# Reshaping a nanobody against a Halomonas head-tail joining protein

The target was the head-tail joining protein from Halomonas: MSFSDLSDRLDEAVMEHLADTQSGTYTPATGDPVTLPVIVERDVERTVGGYQGTVVERRTELSVLLADLPDAKRGETITVGSDTWVLETPLANDGRWITWKVKPERP

The starting nanobody, numbered sequentially along its chain, was: QVQLQESGGGLVQAGGSLRLSCAASGSISSIDIVTWYRQAPGKQREWVATMLDSGKIIYASSVEGRFTLSRDNAKNTVYLQMNSLKPEDTAVYYCNLHIGKSAYWGQGTQVTVSS

A model of the two together, with the target as the first chain:
């Protein structure tokens, strides 16, 4: 096992421990709600480019399987436990998981 | 190329048990994510349970405590143990396996729970 392989396994284990995977409910703009597994990562810090260099953004990221939710749209919601998240920006699609930037729904 | 074969469905009385199997054959690298779905006539497909590559298992609330997802890596087979079956569990059950970067579907197996 190479040093790189060990580092990758450690990073993967840390991410799985920090990520919270739960049953969630997607509410489409039209049609019936859908229950699915949802990964929520709260308060992640991301470095993004800005006019005067890099800036740090704190955000919540929400991931679902592509098979469960291939056509989710901005503005639709996913409820996990007592939290309802509004889908804002698709961030990544690795062929298995689609990750969204989300914000809490405001009552 | 990967083929999935589901089995273990059938007719059972309410309160009974069934174990569904989903066996993968062909060029199997690793089974990363296991998901079971079901679909009753006239209804959309419903998520039942998922096992992540970490081994963590998440169940839909409608089946939690009654269904158990497991796998046997030596046989490239995944299982759904269904206990305390209810008429509402009547559906065609499908397995979906992520193997490498691809997802594969079984053909479905019918489960019918009589009252």
């Amino acid at each position: 096992m190479s040093f790189s392989d060990l580092s990758d396994r450690l990073d993967e284990a840390v991410m799985e421990h920090l990520a919270d995977t739960q049953s969630g409910t997607y509410t489409p703009a039209t049609g019936d709600p859908v229950t699915l597994p949802v990964i929520v990562e709260r308060d992640v810090e991301r470095t993004v480019g800005g006019y005067q260099g890099t800036v740090v953004e704190r955000r919540t990221e929400l991931s679902v399987l592509l098979a469960d939710l291939p056509d989710a749209k901005r503005g639709e919601t996913i409820t996990v436990g007592s939290d309802t998240w509004v889908l804002e920006t698709p961030l990544a699609n690795d062929g298995r998981w689609i990750t969204w930037k989300v914000k809490p729904e405001r009552p | 190329q990967v083929q999935l074969q589901e089995s273990g469905g059938g007719l059972v009385q309410a309160g009974g048990s069934l174990r569904l199997s989903c066996a993968a054959s062909g060029s199997i690298s690793s089974i990363d994510i296991v998901t079971w779905y079901r679909q009753a006539p006239g209804k959309q497909r419903e998520w039942v349970a998922t096992m992540l590559d970490s081994g963590k298992i998440i169940y839909a609330s409608s089946v939690e405590g009654r269904f158990t997802l497991s796998r046997d890596n030596a046989k490239n087979t995944v299982y759904l143990q269904m206990n305390s079956l209810k008429p509402e569990d009547t559906a065609v059950y499908y397995c979906n396996l992520h193997i490498g970067k691809s997802a594969y579907w079984g053909q479905g197996t019918q489960v019918t729970v009589s009252s």

All structures and effects on binding described here are computed predictions, untested by experiment.

## The loops around target R96

Trial 1 combined D32E, D53E and K101L, and it badly underperformed the starting design in silico. Binder D32 in CDR1 and D53 in CDR2 had formed salt bridges with target R96, while K101 in CDR3 had no stable partner. Although both acids kept their charge, the variant could not be placed reliably, leaving the cause unclear.

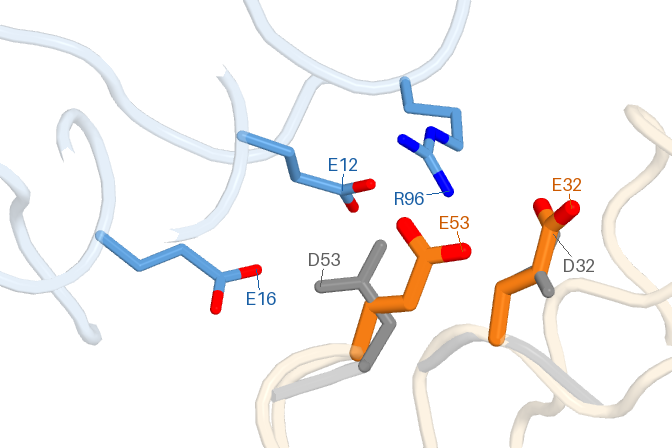
D32E and D53E overlaid on the earlier pose near target E12, E16 and R96, with old side chains gray, new ones orange and target residues blue. Throughout, dashed lines are the polar contacts of just the one model drawn; some don't hold up in repeat predictions, and the text doesn't count them.

Trial 2, D53E with K56F, was expected to make little difference. The longer E53 still paired with target R96. In CDR2, F56 rested against target T21 as the lysine had, but its ring could not replace the hydrogen bond to that backbone. Neither mutation was kept.

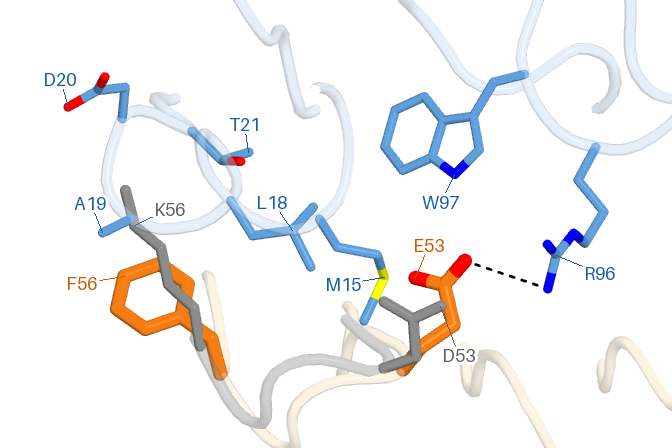
D53E and K56F beside target T21, R96 and W97.

Trial 3 brought together D53E, H98Y and K101L and came out about level in silico, so the start remained the best design so far. Binder E53 added a hydrogen bond to target W97, Y98 in CDR3 made one to the target's A67 backbone, and L101 leaned on target R96. Framework R45 lost its own bond to A67, so gains and losses may have cancelled.

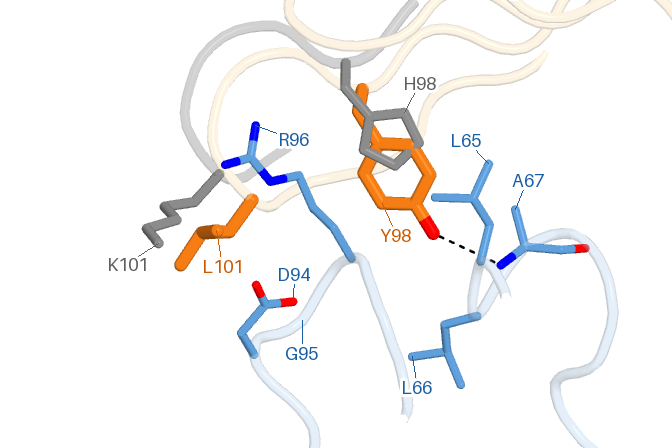
H98Y and K101L near target A67 and R96.

In trial 4, I58L and H98R were expected to hurt severely. Binder I58 in CDR2 had lain along target T21, Q22 and S23, and H98 against target R96. No dependable complex emerged. Repulsion between the new arginine and R96 is plausible, though the leucine may also have mattered.

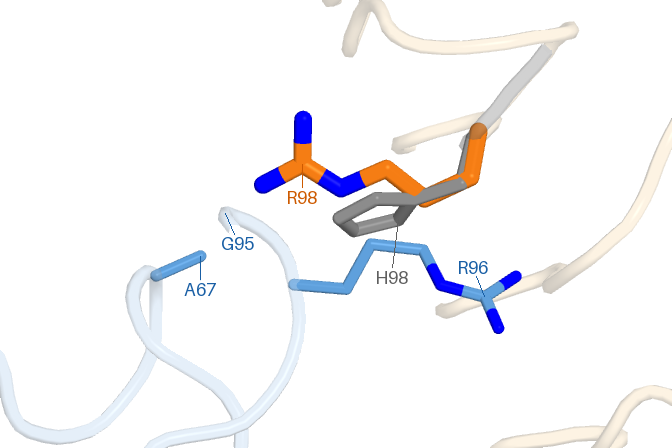
H98R overlaid on the earlier pose near target A67, G95 and R96.

## CDR2 and the target's strands

Trial 5 introduced T35D, L52I and D53I, which underperformed by a wide margin in silico. Binder T35 in CDR1 had grazed target L65, and L52 had sat against target T21 and W97. The new binding mode was uncertain, but placing a charge beside a leucine and removing an acid from beside target R96 could both have been costly.

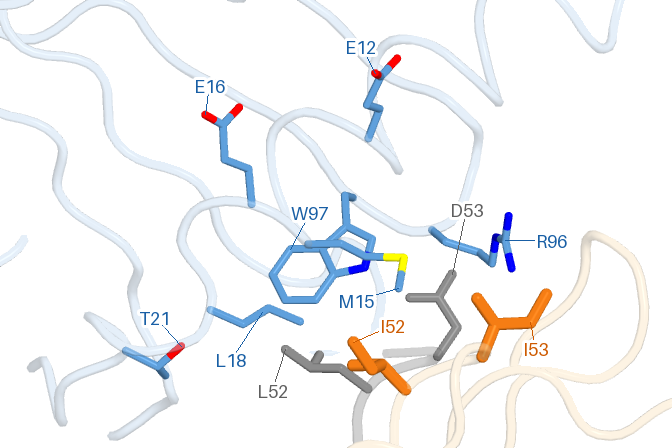
L52I and D53I with target T21, R96 and W97.

T50V and S54T, in trial 6, were also expected to hurt greatly. These CDR2 positions had contributed little: T50 only brushed target P37, and S54 had no lasting contact. Such sparse contacts do not explain why the variant found no convincing pose.

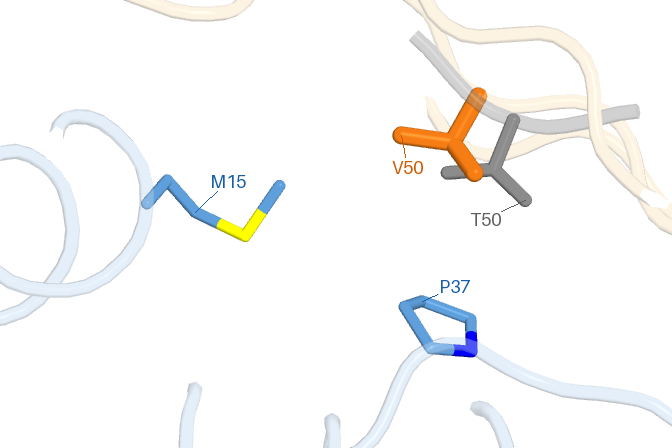
T50V near target M15 and P37.

Trial 7 combined D32E, D53E and I58V, and it outperformed the start in silico, becoming the best design so far. Both glutamates kept their salt bridges to target R96, with E32 also pressing against it and E53 hydrogen bonding to target W97. The smaller V58 still covered target T21 through S23, and the binder's G100 backbone gained a bond to R96.

The same glutamates had appeared in trial 1, so the different outcome points to I58V, the retained K101, or both.

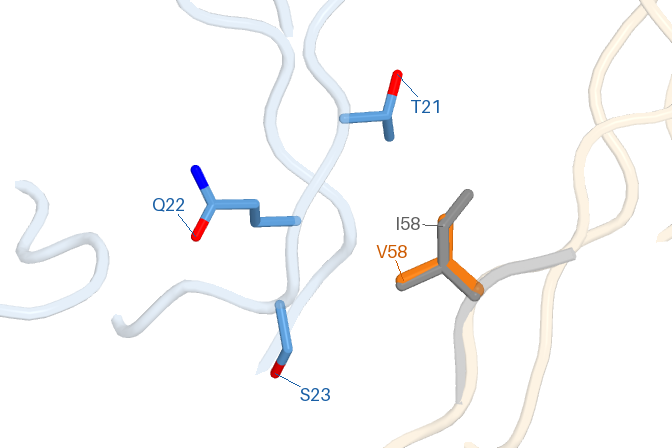
I58V along target T21, Q22 and S23.

Built on that design, trial 8 added L52F, E53L and V58F and underperformed it sharply in silico. Leucine could not reproduce E53's polar bonds to target R96 and W97, and the rings may have been too bulky for the strand around target T21. Without a trustworthy pose, both explanations remain inferences.

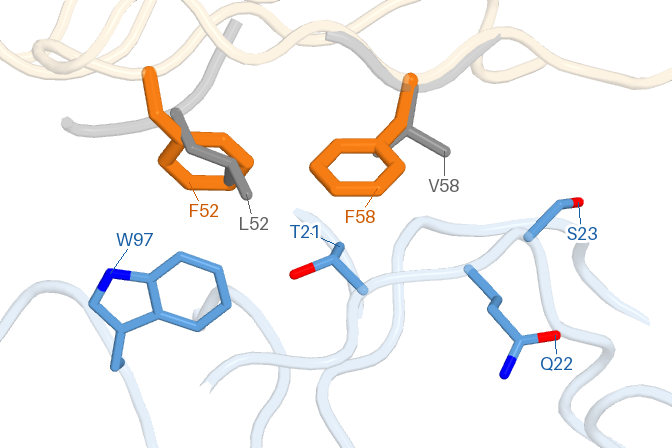
L52F and V58F overlaid on the earlier pose beside target T21, Q22, S23 and W97.

Trial 9 paired the reversion E53D with Y59H and was expected to hurt. The shorter acid lost its hold on target R96 and W97, and binder I33 and G100 also lost contacts with R96. Position 59 in CDR2 skimmed target S23 either way, which suggests that glutamate's extra reach mattered in this design.

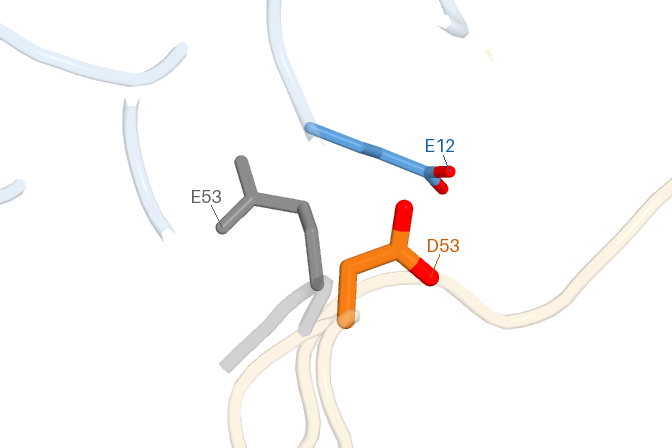
E53D near target E12, with the earlier binder overlaid on the new pose.

With L52N and H98E, trial 10 heavily underperformed the best design so far in silico. An acid at binder position 98 might seem a natural partner for target R96, yet the variant had no reliable placement. Swapping leucine for a polar amide may have spoiled the packing against target T21 and W97, although the mutations were not tested separately.

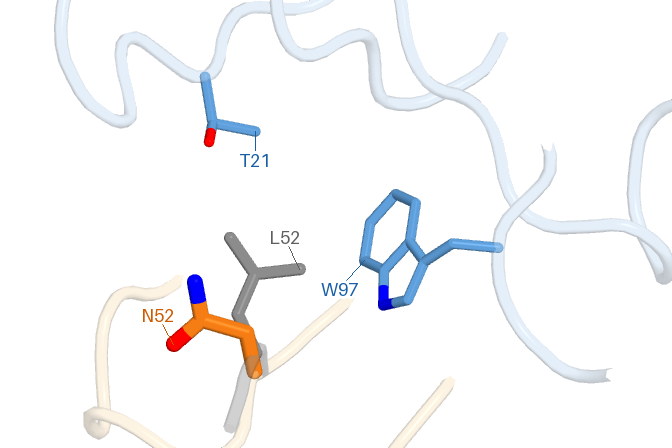
L52N overlaid on the earlier pose beside target T21 and W97.

Trial 11's mutations, T50G and Y59S, were expected to hurt. Glycine gave up threonine's light touch on target P37 and L65, while S59 stayed at the fringe of target S23. Binder E53 gained packing against target W97, but H98 lost its packing against target R96. Trimming peripheral side chains may have shifted the wider fit.

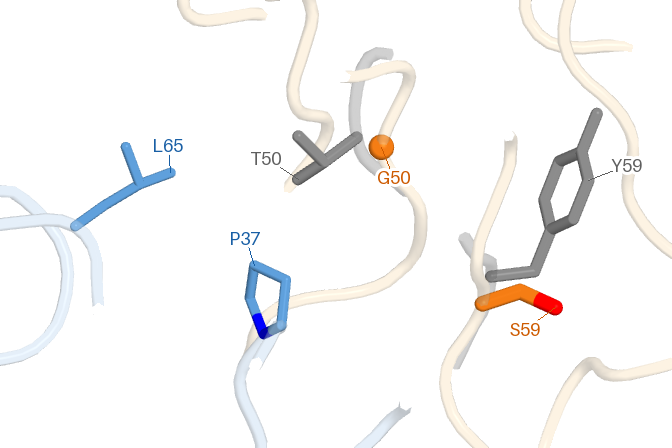
T50G and Y59S with target P37 and L65.

## CDR3 and the surface around target T21 and W97

Trial 12 joined K56F with H98Y and outperformed the best design so far in silico, so both were carried forward. F56 stayed against target T21 without lysine's hydrogen bond. Y98 kept histidine's contact with target R96 and reached farther, packing against target A67 and bonding to its backbone. Binder K101 gained a hydrogen bond to the target's D94 backbone, while G100 lost its bond to R96.

Each mutation had earlier appeared in a neutral trial, so their value probably depended on the surrounding sequence.

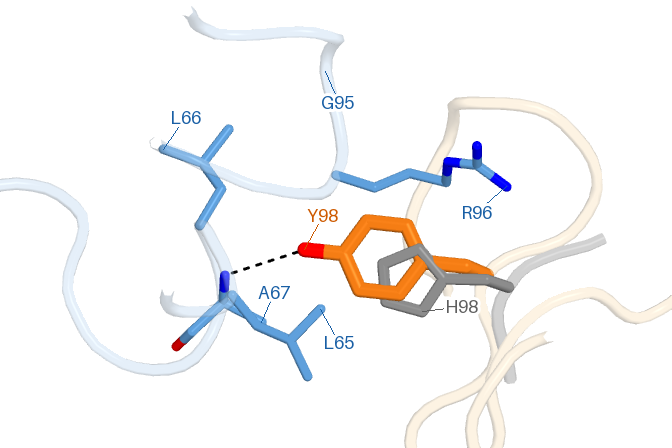
H98Y among target L65, A67 and R96.

In trial 13, L52A, E53N and G100A were expected to hurt substantially. Alanine offered less surface than L52 to target T21 and W97, asparagine lacked the charge to pair with target R96, and G100A added a methyl group where CDR3 passed close to that arginine. No credible pose was available to separate these possible causes.

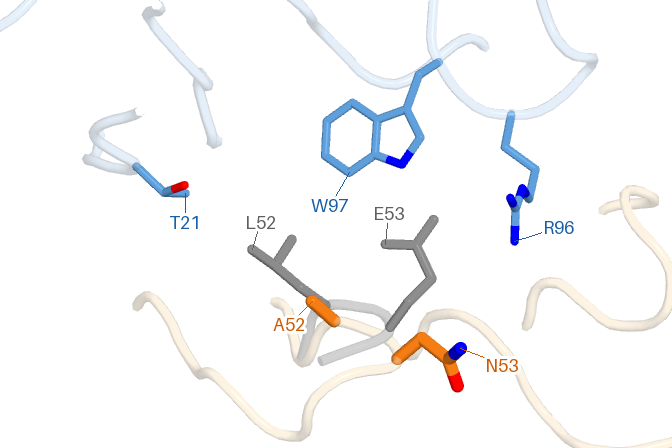
L52A and E53N overlaid on the earlier pose near target T21, R96 and W97.

Trial 14, F56M with K101R, underperformed in silico. M56 still lay against target T21, and R101, like the lysine, bonded to the target's D94 backbone while sitting near the like charge of target R96. Binder E53 lost its hydrogen bond to target W97, but the contacts at the mutated positions explain little.

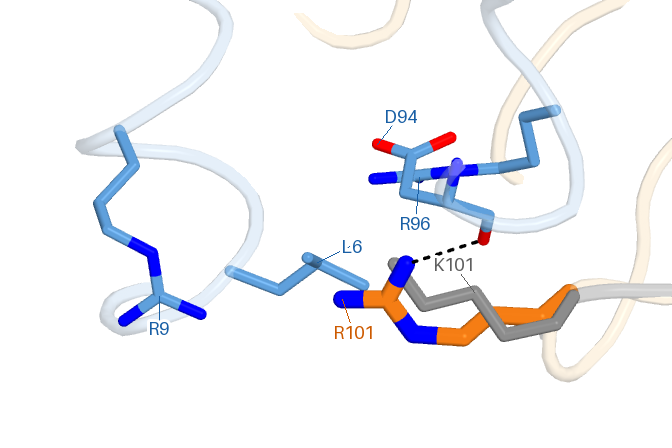
K101R near target D94 and R96, with the earlier binder overlaid on the new pose.

I33F and Y59I made up trial 15 and were expected to hurt considerably. Binder I33 in CDR1 had nestled among target L65, R96 and W97, whereas Y59 hardly reached target S23. The variant settled into no clear pose, perhaps because a rigid ring overfilled the isoleucine's space.

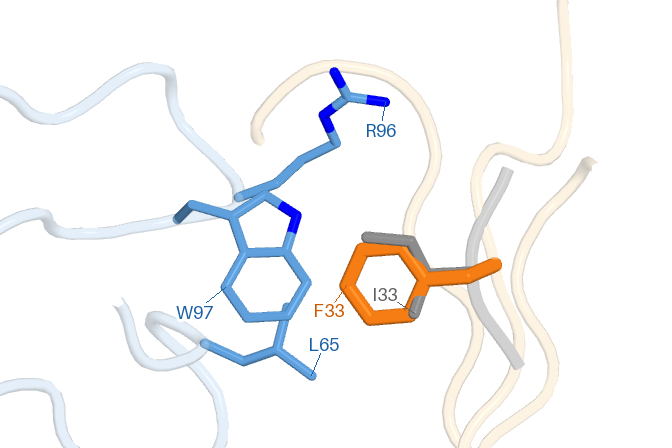
I33F overlaid on the earlier pose among target L65, R96 and W97.

Trial 16 introduced L52V and S102T, which were expected to help and gave a new best design so far. V52 preserved leucine's packing against target T21 and W97, and position 102 in CDR3 had no persistent contact before or after. A compact hydrophobic side chain may fit more neatly here, but the contacts do not reveal the source of the gain.

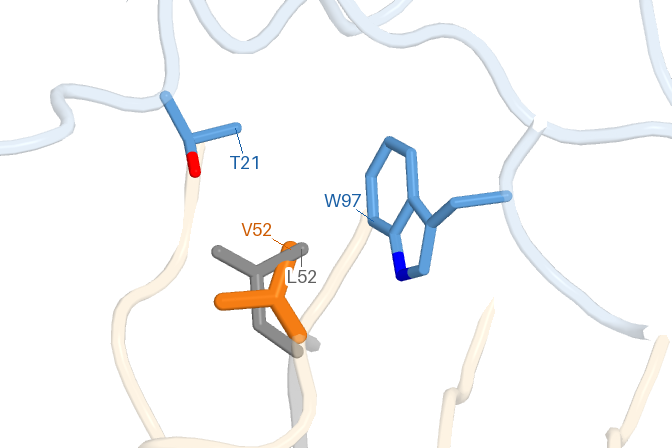
L52V against target T21 and W97.

## The edges near target S23 and D94

Trial 17 added Y59W, N96S and K101L to that design and underperformed it drastically in silico. Binder Y59 and N96, the latter in CDR3, had only glancing contacts with target S23 and A67, respectively. K101 had been more involved, bonding to the target's D94 backbone and lying along D94 and G95. The variant's placement was too uncertain to interpret.

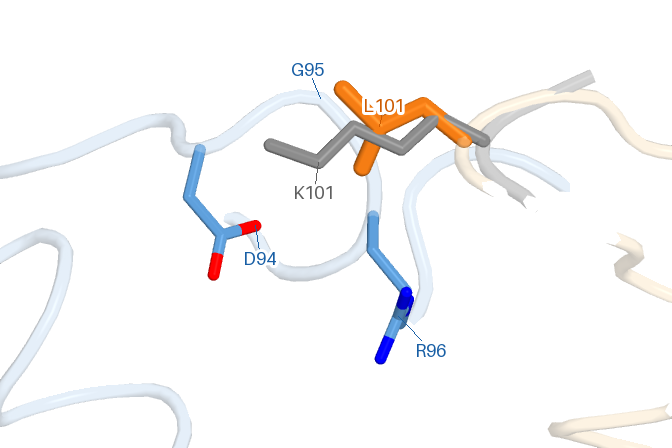
K101L beside target D94, G95 and R96.

Trial 18 used just Y59W and K101L, and it too was expected to hurt severely. W59 remained marginal at target S23. L101 rested on target R96, giving up the contacts with D94 and G95, and its side chain had no way to donate lysine's hydrogen bond.

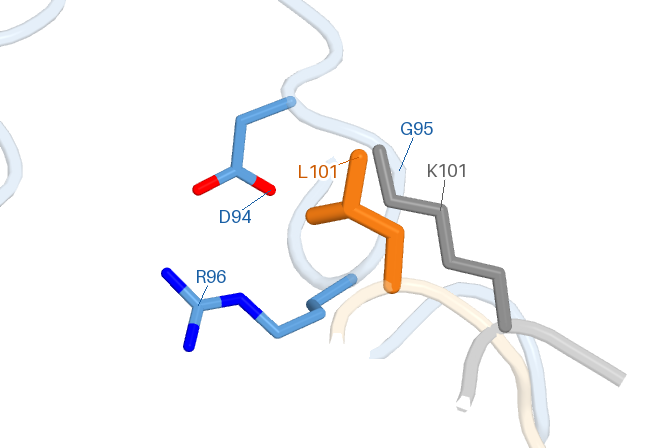
K101L and the target loop containing D94, G95 and R96.

Trial 19 paired N96S with K101L and greatly underperformed in silico. Binder S96 lost the faint contact with target A67, and L101 again traded target D94 and G95 for R96. As the mutation shared with trials 17 and 18, K101L is the likeliest cause, though it was never tried alone. It had been tolerated in trial 3, when the lysine had no steady contact to lose.

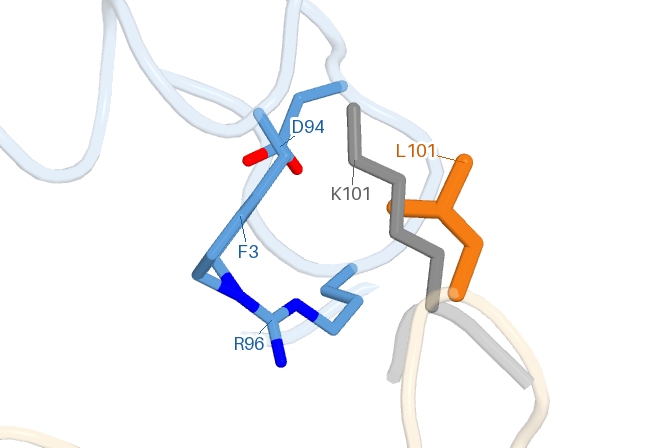
K101L near target F3, D94 and R96, with the earlier binder overlaid on the new pose.

## The whole interface

The best design overall came from trial 16 and carried D32E, L52V, D53E, K56F, I58V, H98Y and S102T. It far outperformed the start in silico, with moderate confidence in its predicted interface.

Its sequence was: QVQLQESGGGLVQAGGSLRLSCAASGSISSIEIVTWYRQAPGKQREWVATMVESGFIVYASSVEGRFTLSRDNAKNTVYLQMNSLKPEDTAVYYCNLYIGKTAYWGQGTQVTVSS

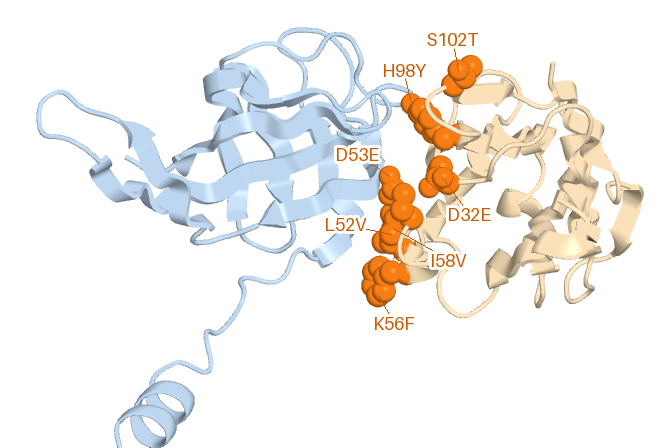
The final complex, with the target pale blue, the binder pale orange and side chains that differ from the start as orange spheres.

The predictions favor a binder that surrounds target R96 and W97. Glutamate at binder position 53 reached both, E32 and I33 packed against R96, and the G100 backbone bonded to it. Nearby target loops suited hydrogen bond donors: binder Y98 for the A67 backbone, K101 for the D94 backbone and framework Y37 for D68.

Along the target's strands, the predictions favor compact valines at binder positions 52 and 58 and phenylalanine at 56, all gathered around target T21. Binder T50 met target P37, and framework W47 covered target S23 and T35 through P37, although neither W47 nor Y37 was ever varied.

Because mutations came in groups, the cautions are inferences. The predictions lean against large rings at binder positions 33, 52 and 58, an uncharged residue at 53, a charged one at 98, replacing T50 or Y59, and giving up K101 once it engages target D94.